Client: Which surface of the target does this minibinder cover?

Consultant: It covers a patch of strands and adjoining loops on an L,D-TPase catalytic domain-containing protein from Actinomycetes, using its second and third helices and the loop between them. All structures and changes in binding described here are computed, not measured.

Client: The target sequence is: MLHVYVSITAQHLWECSGENLLMDSAVTTGASGFDPDYATPTGTFAISRMTRDTELVGHDRHGSWDDHVAYWMPFDDGDVGFHDASWQTFPFGTDGYLQNGSHGCVHMPTDAIAHLYKDVEVGTRVTVR

The 76-residue starting binder is: NVRDMTVAELAEALEAKLKAFERRMPGDLEQQEIMRRALVALQEAHPDDDPEFLRGLYRAAVRQLREAIEEAKANQ

Backbone model:
């Protein structure tokens, strides 16, 4: 059974098939230090959709965004998911996420999310802690 | 052996192995950091988390530390 696990504290993702680690990657999660509402939700979820070349558009009290991503895999009611972030200027896997992270999504390096996208399917379990 | 360990025991065992690795391989900062992230995941584990994932994470971390040591020996 495939399982994707994200640790917010570690800013890291692991993908396993049972006891076998398939890949791991640094990530960047929601900017909870900037706005607590941007915190990436914790809990157990499942990938609900998988698309390529997607425009992620939104707005809130801080502004608007319109980001092109090569991979999109939402897992939390359709608004939070995994995607690449070619515009991100600081390293994945650092405390930089606190002020400069996402609106809640899990940013991944493009090569890492391409690998994940090939492995997973709709319904794959996602755990965020 | 690993199949019978609690998550707390897995975390303690990995922490001990990471300390030994840091002493033996002080210059391999990248591997040390990757293993610290694995240790955080074990320490944060929730009772509902999949035990197969947690054991797999532990086993992969130990294998990676061992492989790093063996690679360093081969280059001596």
């Amino acid at each position: 059974m495939l399982h994707v696990y994200v640790s917010i504290t570690a800013q890291h993702l692991w993908e396993c098939s049972g006891e076998n680690l398939l890949m791991d990657s640094a990530v960047t999660t929601g900017a909870s230090g900037f706005d607590p509402d941007y915190a990436t939700p914790t809990g157990t979820f499942a990938i609900s959709r998988m698309t390529r070349d997607t425009e992620l558009v939104g707005h809130d009290r801080h502004g608007s965004w319109d980001d092109h991503v090569a991979y999109w895999m939402p897992f939390d009611d359709g608004d939070v998911g995994f995607h690449d972030a070619s515009w991100q200027t600081f390293p994945f896997g650092t405390d930089g996420y606190l002020q400069n992270g996402s609106h809640g999504c899990v940013h991944m390096p493009t090569d890492a999310i391409a690998h994940l996208y090939k492995d997973v399917e709709v319904g794959t379990r996602v755990t965020v802690r | 052996n690993v199949r019978d360990m609690t998550v707390a025991e897995l975390a303690e065992a990995l922490e001990a192995k990471l300390k030994a690795f840091e002493r033996r391989m002080p210059g391999d900062l990248e591997q040390q950091e990757i293993m610290r992230r694995a240790l955080v995941a074990l320490q944060e584990a929730h009772p509902d988390d999949d035990p197969e994932f947690l054991r797999g994470l532990y086993r992969a971390a130990v294998r990676q530390l061992r492989e790093a040591i063996e690679e360093a020996k081969a280059n001596q």

Each mutant is made from the best design so far, the template, and compared with it. How does Ala41→Phe + Arg55→Asn fare?

Consultant: It gives a predicted loss, so the template stays. In helix 2, Ala41 rests against the target's Trp14, while Arg55 in helix 3 forms a salt bridge with target Glu19. The mutant cannot be placed reliably; a phenyl ring may be too large for alanine's space, but neither mutation is isolated.

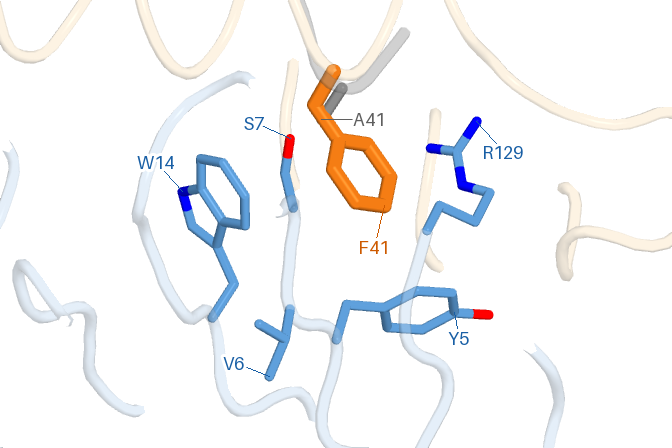
Ala41→Phe, with the old side chain gray, the new one orange, and target residues including Tyr5 and Trp14 blue. Dashes in these pictures mark polar contacts in a single prediction; the text follows the consensus of the predictions, so the two can differ.

Client: What about Arg37→Lys + His46→Glu + Phe53→Ala?

Consultant: That is a predicted gain, and it becomes the template. Lys37 in helix 2 trades arginine's hydrogen bond to target His12 for one to the target's Ala10 backbone, keeping another to its Gly93 backbone. In the loop, Glu46 lies against target Arg129 as histidine did, now with a complementary charge. Ala53 touches target His3 instead of Tyr5, Trp14 and Cys16. Any of the three could contribute.

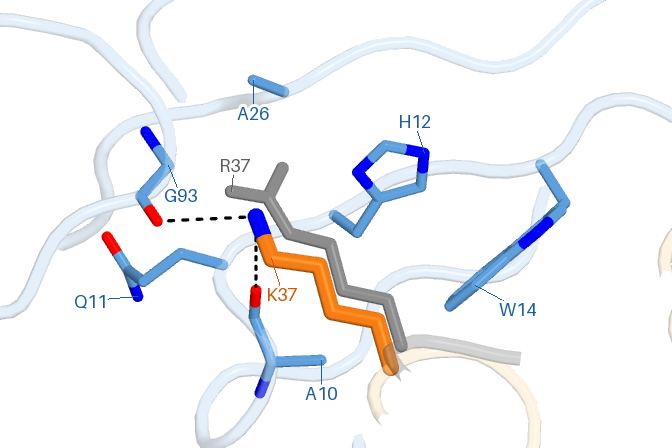
Arg37→Lys beside target Ala10, His12, Trp14 and Gly93.

Client: And Val40→Ile + Glu52→Asp?

Consultant: A large predicted gain carries both forward. Valine touched target Thr9; the longer isoleucine also reaches Ala10, plausibly burying more surface. Asp52 sits closer against target Gly18 and Glu19, despite sharing the latter's charge, and binder Ala53 picks up target Cys16. The credit cannot be divided.

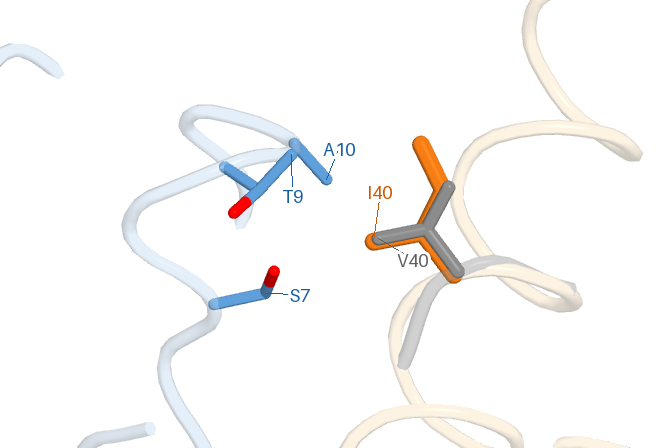
Val40→Ile beside target Ser7, Thr9 and Ala10.

Client: What does Asp50→Leu + Asp52→Trp + Arg55→Val do?

Consultant: It brings a large predicted loss and is dropped. Leu50 forfeits a hydrogen bond to target His3, and Val55 the salt bridge to target Glu19. Trp52 leaves that glutamate for the target's Met1 and His3. The binder's Lys37 and Ile40 also lose target Ala10, suggesting that the fit is disturbed more widely.

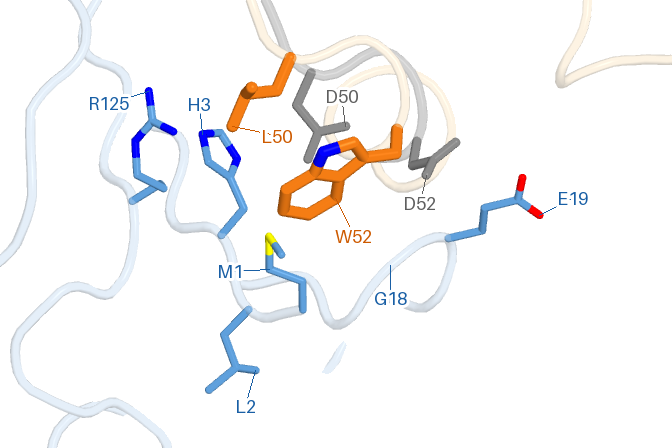
Asp52→Trp + Asp50→Leu near target Met1, His3, Gly18 and Arg125.

Client: How about Ala45→Lys + Glu46→Pro + Asp49→His?

Consultant: The predicted loss is large. In the template's loop, Ala45 grazes target Tyr5, Glu46 touches target Arg129, and Asp49 hydrogen-bonds to that tyrosine and pairs with that arginine. No dependable arrangement emerges for the mutant. Removing acids and adding lysine probably suits Arg129 poorly, and proline may distort the loop.

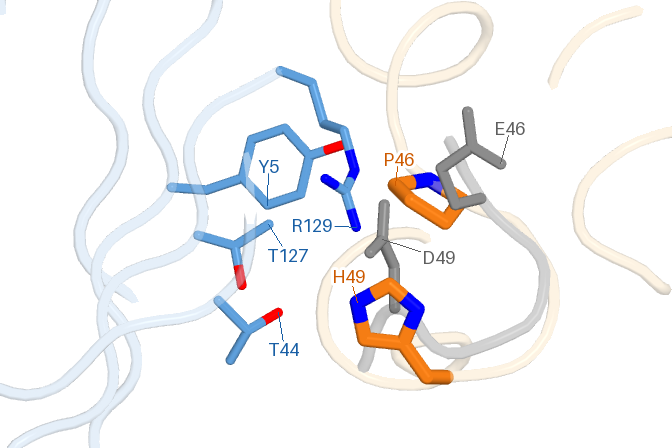
Asp49→His + Glu46→Pro, laid onto the template's pose, near target Tyr5 and Arg129.

Client: And Asp49→Val + Asp52→Tyr?

Consultant: This too is a large predicted loss, with no trustworthy model of the complex. Valine cannot reproduce Asp49's polar links to target Tyr5 and Arg129, and tyrosine puts a bulky ring where Asp52 met target Gly18 and Glu19. Either could be responsible.

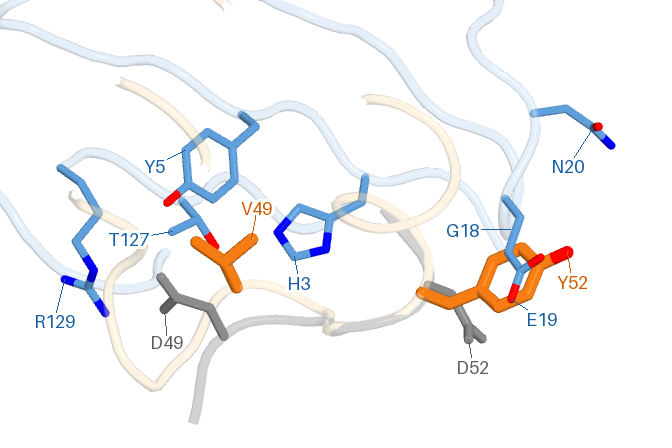
Asp52→Tyr + Asp49→Val, laid onto the template's pose, near target Tyr5, Gly18, Glu19 and Arg129.

Client: What happens with Arg59→Leu + Ala60→Gly?

Consultant: The pair yields a predicted gain and is the new template. Locally, contacts shrink: Leu59 gives up a salt bridge to target Glu19, and Gly60 only brushes target Leu21, where alanine packed. However, binder Arg63 now hydrogen-bonds to Leu21's backbone, and binder Gln64 to target Asp24. Perhaps smaller side chains let this stretch of helix 3 settle closer.

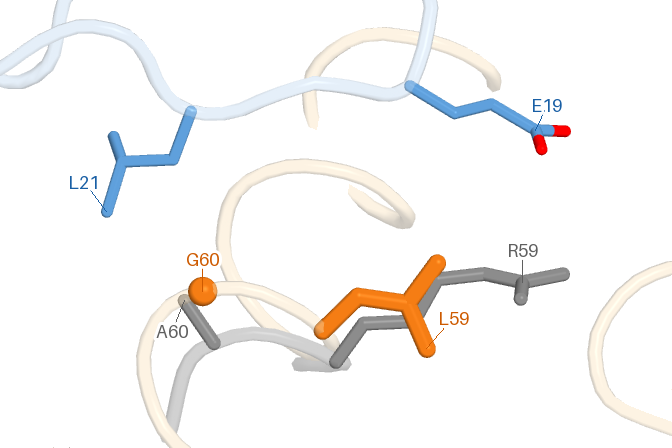
Arg59→Leu + Ala60→Gly beside target Glu19 and Leu21.

Client: How does Lys37→Thr + Arg55→Asn compare?

Consultant: It shows a large predicted loss, and its placement is uncertain. Threonine is probably too short to bridge the target's Ala10 and Gly93 backbones as lysine does, while asparagine lacks the charge to pair with target Glu19. Their effects are not separated.

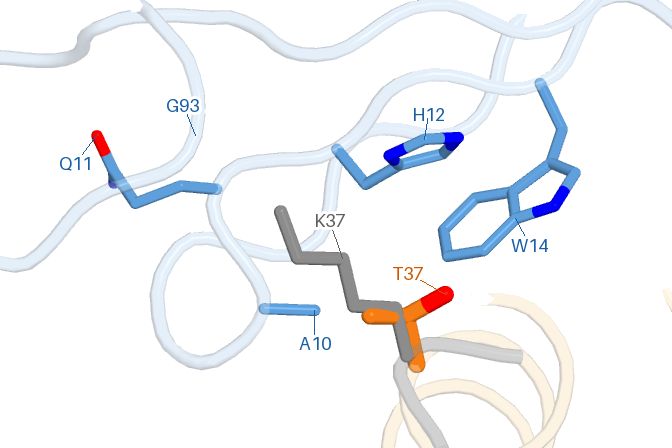
Lys37→Thr near target Ala10, His12, Trp14 and Gly93.

Client: What of Glu44→Arg + Leu59→Val?

Consultant: A large predicted loss leaves the template in place. Glu44 hydrogen-bonds to target Ser7 and Thr9, whereas arginine keeps only Thr9; a carboxylate seems better matched to those neighbouring hydroxyls. Val59, like leucine, scarcely reaches target Glu19. The binder's Arg55 salt bridge and Arg63 hydrogen bond also disappear.

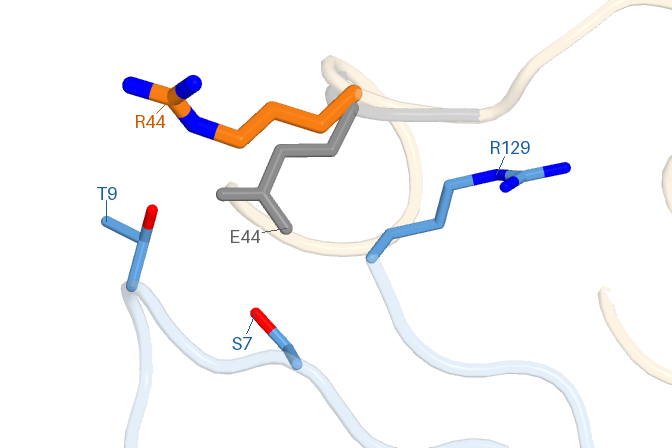
Glu44→Arg near target Ser7, Thr9 and Arg129.

Client: And Asp52→Glu + Ala53→Val?

Consultant: Here there is a predicted gain, and both join the template. Alanine touched only target His3, while Val53 spans His3, Tyr5 and Cys16, so its branched side chain plausibly fills this strand surface better. Glu52, the starting residue again, stays against target Gly18 and Glu19 without the close approach of like charges. Binder Asp49 and Asp50 lose their hydrogen bonds, but Asp50 gains a salt bridge to target Arg125, and binder Leu57 reaches target Tyr5.

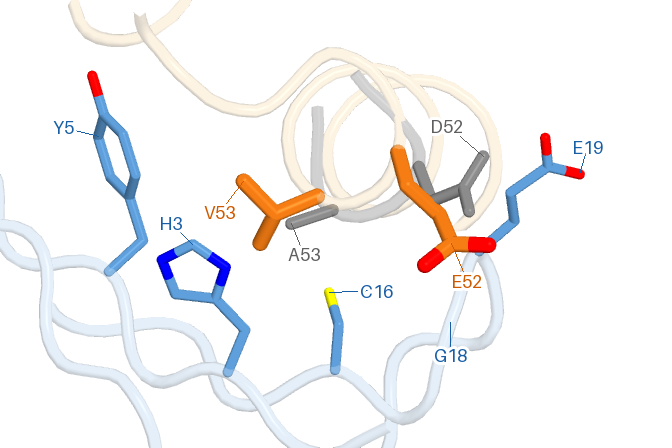
Ala53→Val + Asp52→Glu beside target His3, Tyr5, Cys16, Gly18 and Glu19.

Client: What about Ala38→Ser + Asp50→Pro + Leu57→Ser?

Consultant: The result is a large predicted loss, with the binder sitting differently. Ala38 and Leu57 both covered target Trp14; the serines end up near target Thr9 instead. Pro50 meets target Tyr5 and Cys16, with no bridge to Arg125. Losing nonpolar cover for the tryptophan may help explain the shift.

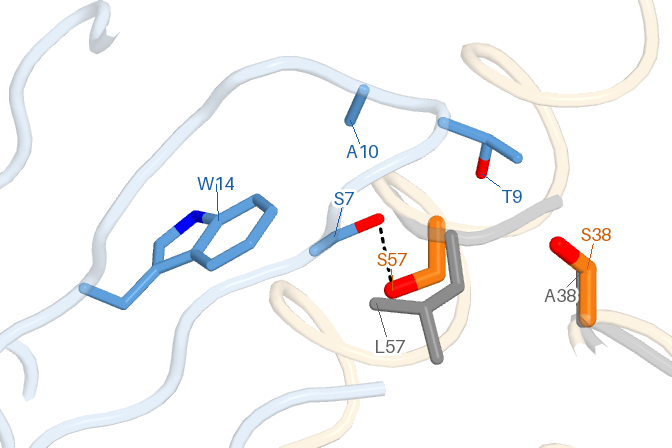
Leu57→Ser + Ala38→Ser, with the old binder laid onto the new pose, near target Ser7, Thr9 and Trp14.

Client: How does Glu46→Arg + Leu59→Gln fare?

Consultant: Predicted binding is essentially unchanged, so the template stays. Arg46 still lies against target Arg129 despite their like charges, and Gln59 replaces leucine's packing on target Glu19 with a hydrogen bond. The effects may cancel, or both may be small.

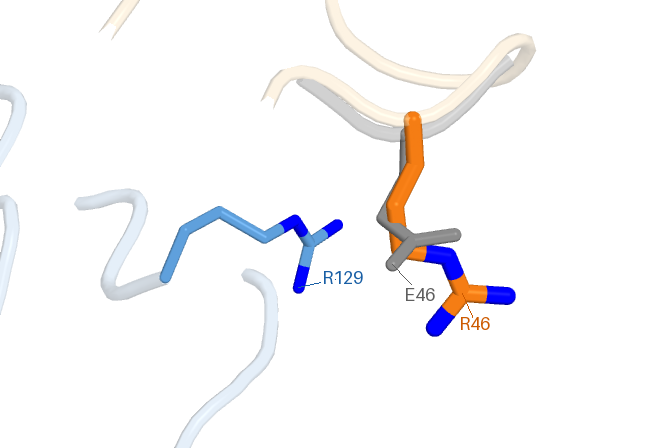
Glu46→Arg beside target Arg129.

Client: And Ala38→Leu + Glu46→Met?

Consultant: That comes out as a predicted loss. Leu38 still touches target Trp14, and Met46 target Arg129. Binder Ala41 gains contact with target Tyr5, but the binder's Asp50 and Gln64 lose their links to target Arg125 and Asp24. The added bulk may nudge the binder away from those partners.

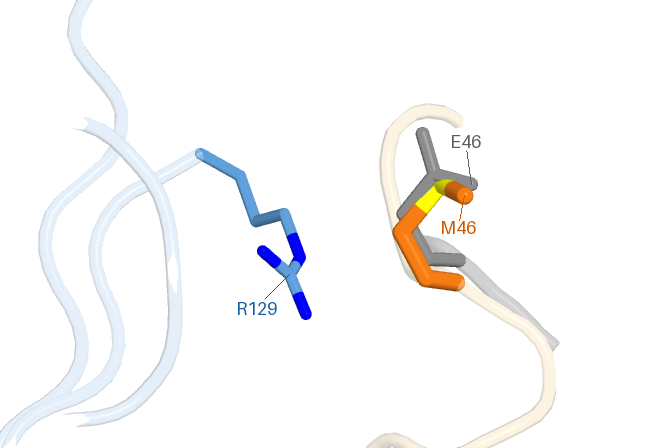
Glu46→Met beside target Arg129.

Client: What does Asp48→Glu + Arg55→Ala do?

Consultant: It makes no clear predicted difference and is not kept. Glu48 preserves aspartate's salt bridge to target Arg129. Ala55 still touches target Glu19 but cannot pair with its charge, which suggests that Arg55's bridge is dispensable in this template.

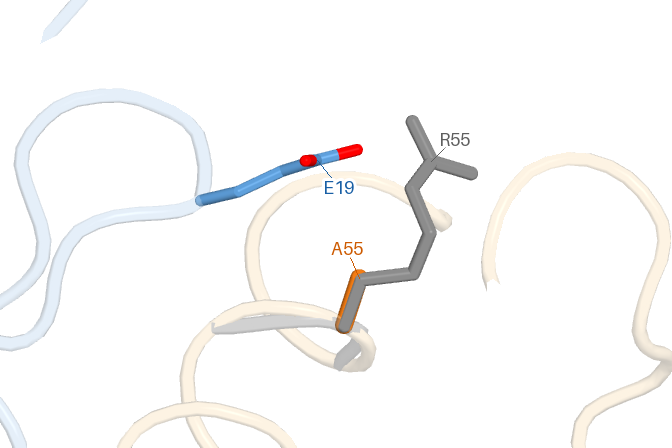
Arg55→Ala beside target Glu19.

Client: How about Glu44→Tyr + Ala45→Leu + Asp49→Gly?

Consultant: A large loss is predicted, without a reliable bound structure. The mutant removes the carboxylates that engaged target Ser7, Thr9 and Arg129, and enlarges a residue that skimmed target Tyr5. The missing acids are a plausible cause, though crowding or a floppier loop could contribute.

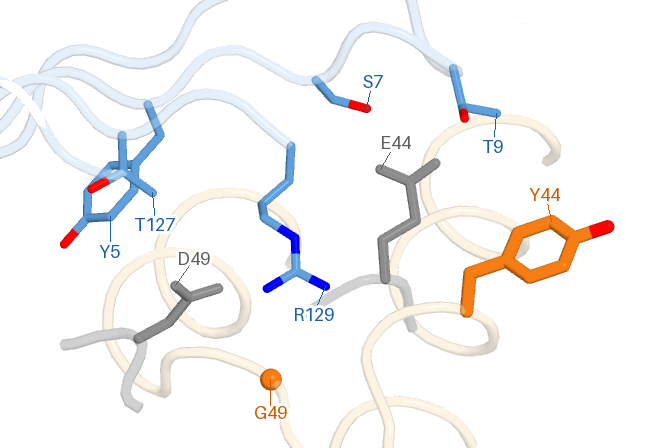
Glu44→Tyr + Asp49→Gly near target Tyr5, Ser7, Thr9 and Arg129.

Client: And Glu52→His + Gly60→Trp?

Consultant: This pair suffers a large predicted loss. His52 largely withdraws from target Gly18 and Glu19. Trp60 reaches target Trp14, Leu21 and Asp24, far more than glycine did, yet binder Arg3 and Asp50 lose their salt bridges and binder Leu57 leaves target Tyr5. The ring may act as a wedge.

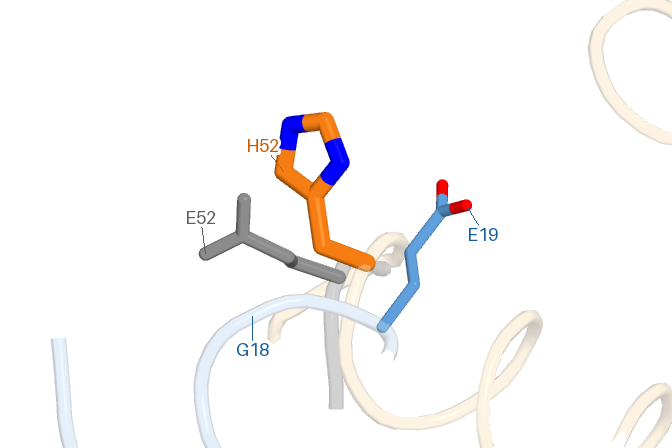
Glu52→His beside target Gly18 and Glu19.

Client: What happens with Ile34→Asn + Val53→Ser + Gly60→Val?

Consultant: The prediction is a large loss. Asn34 gives up isoleucine's faint contact with target His12 and Asp24, Ser53 retains target Cys16 but not His3 or Tyr5, and Val60 presses on target Leu21. Binder Lys37 also loses its backbone hydrogen bonds. Less packing at 53 and more bulk at 60 may together tilt the binder.

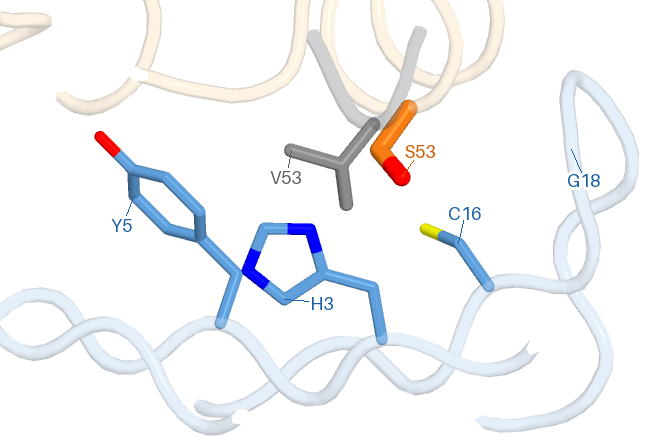
Val53→Ser near target His3, Tyr5 and Cys16.

Client: Which design is best overall?

Consultant: The template formed by Asp52→Glu + Ala53→Val, a large predicted gain over the start, with a confidently modelled interface. Its net mutations are Arg37→Lys + Val40→Ile + His46→Glu + Phe53→Val + Arg59→Leu + Ala60→Gly.

Its sequence is: NVRDMTVAELAEALEAKLKAFERRMPGDLEQQEIMRKALIALQEAEPDDDPEVLRGLYLGAVRQLREAIEEAKANQ

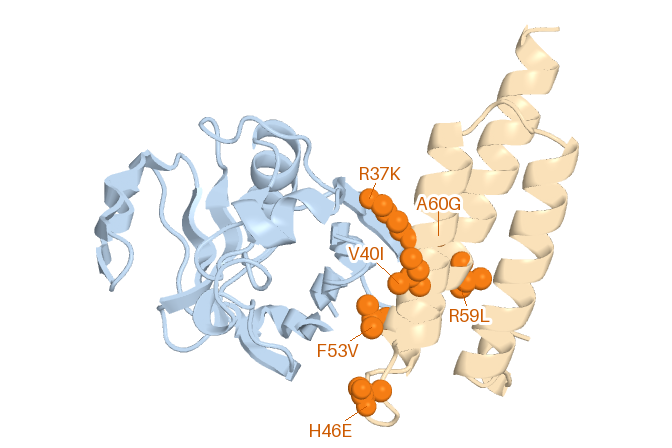
The final complex, with the target pale blue, the binder pale orange, and side chains that differ from the start as orange spheres.

Client: So what does this target want from a binder?

Consultant: Because mutations came in groups, the preferences are inferences. On helix 2, the predictions favor lysine at 37 to reach the target's Ala10 and Gly93 backbones, isoleucine at 40 against its Thr9 and Ala10, small nonpolar residues at 38 and 41 against its Trp14, and glutamate at 44 for its Ser7 and Thr9. In the loop, they favor acids at 48 to 50, facing target Arg129 and Arg125.

On helix 3, they favor an acid at 52, medium-sized nonpolar side chains at 53 and 57 around target Tyr5, and a very small residue at 60, with Arg63 and Gln64 supplying hydrogen bonds. Positions 46, 55 and 59 appear to tolerate some substitutions. The predictions argue against bulk at 38, 41 or 60, rings at 52, a short side chain at 37, serine at 53 or 57, and removing the acids at 44, 49 or 50.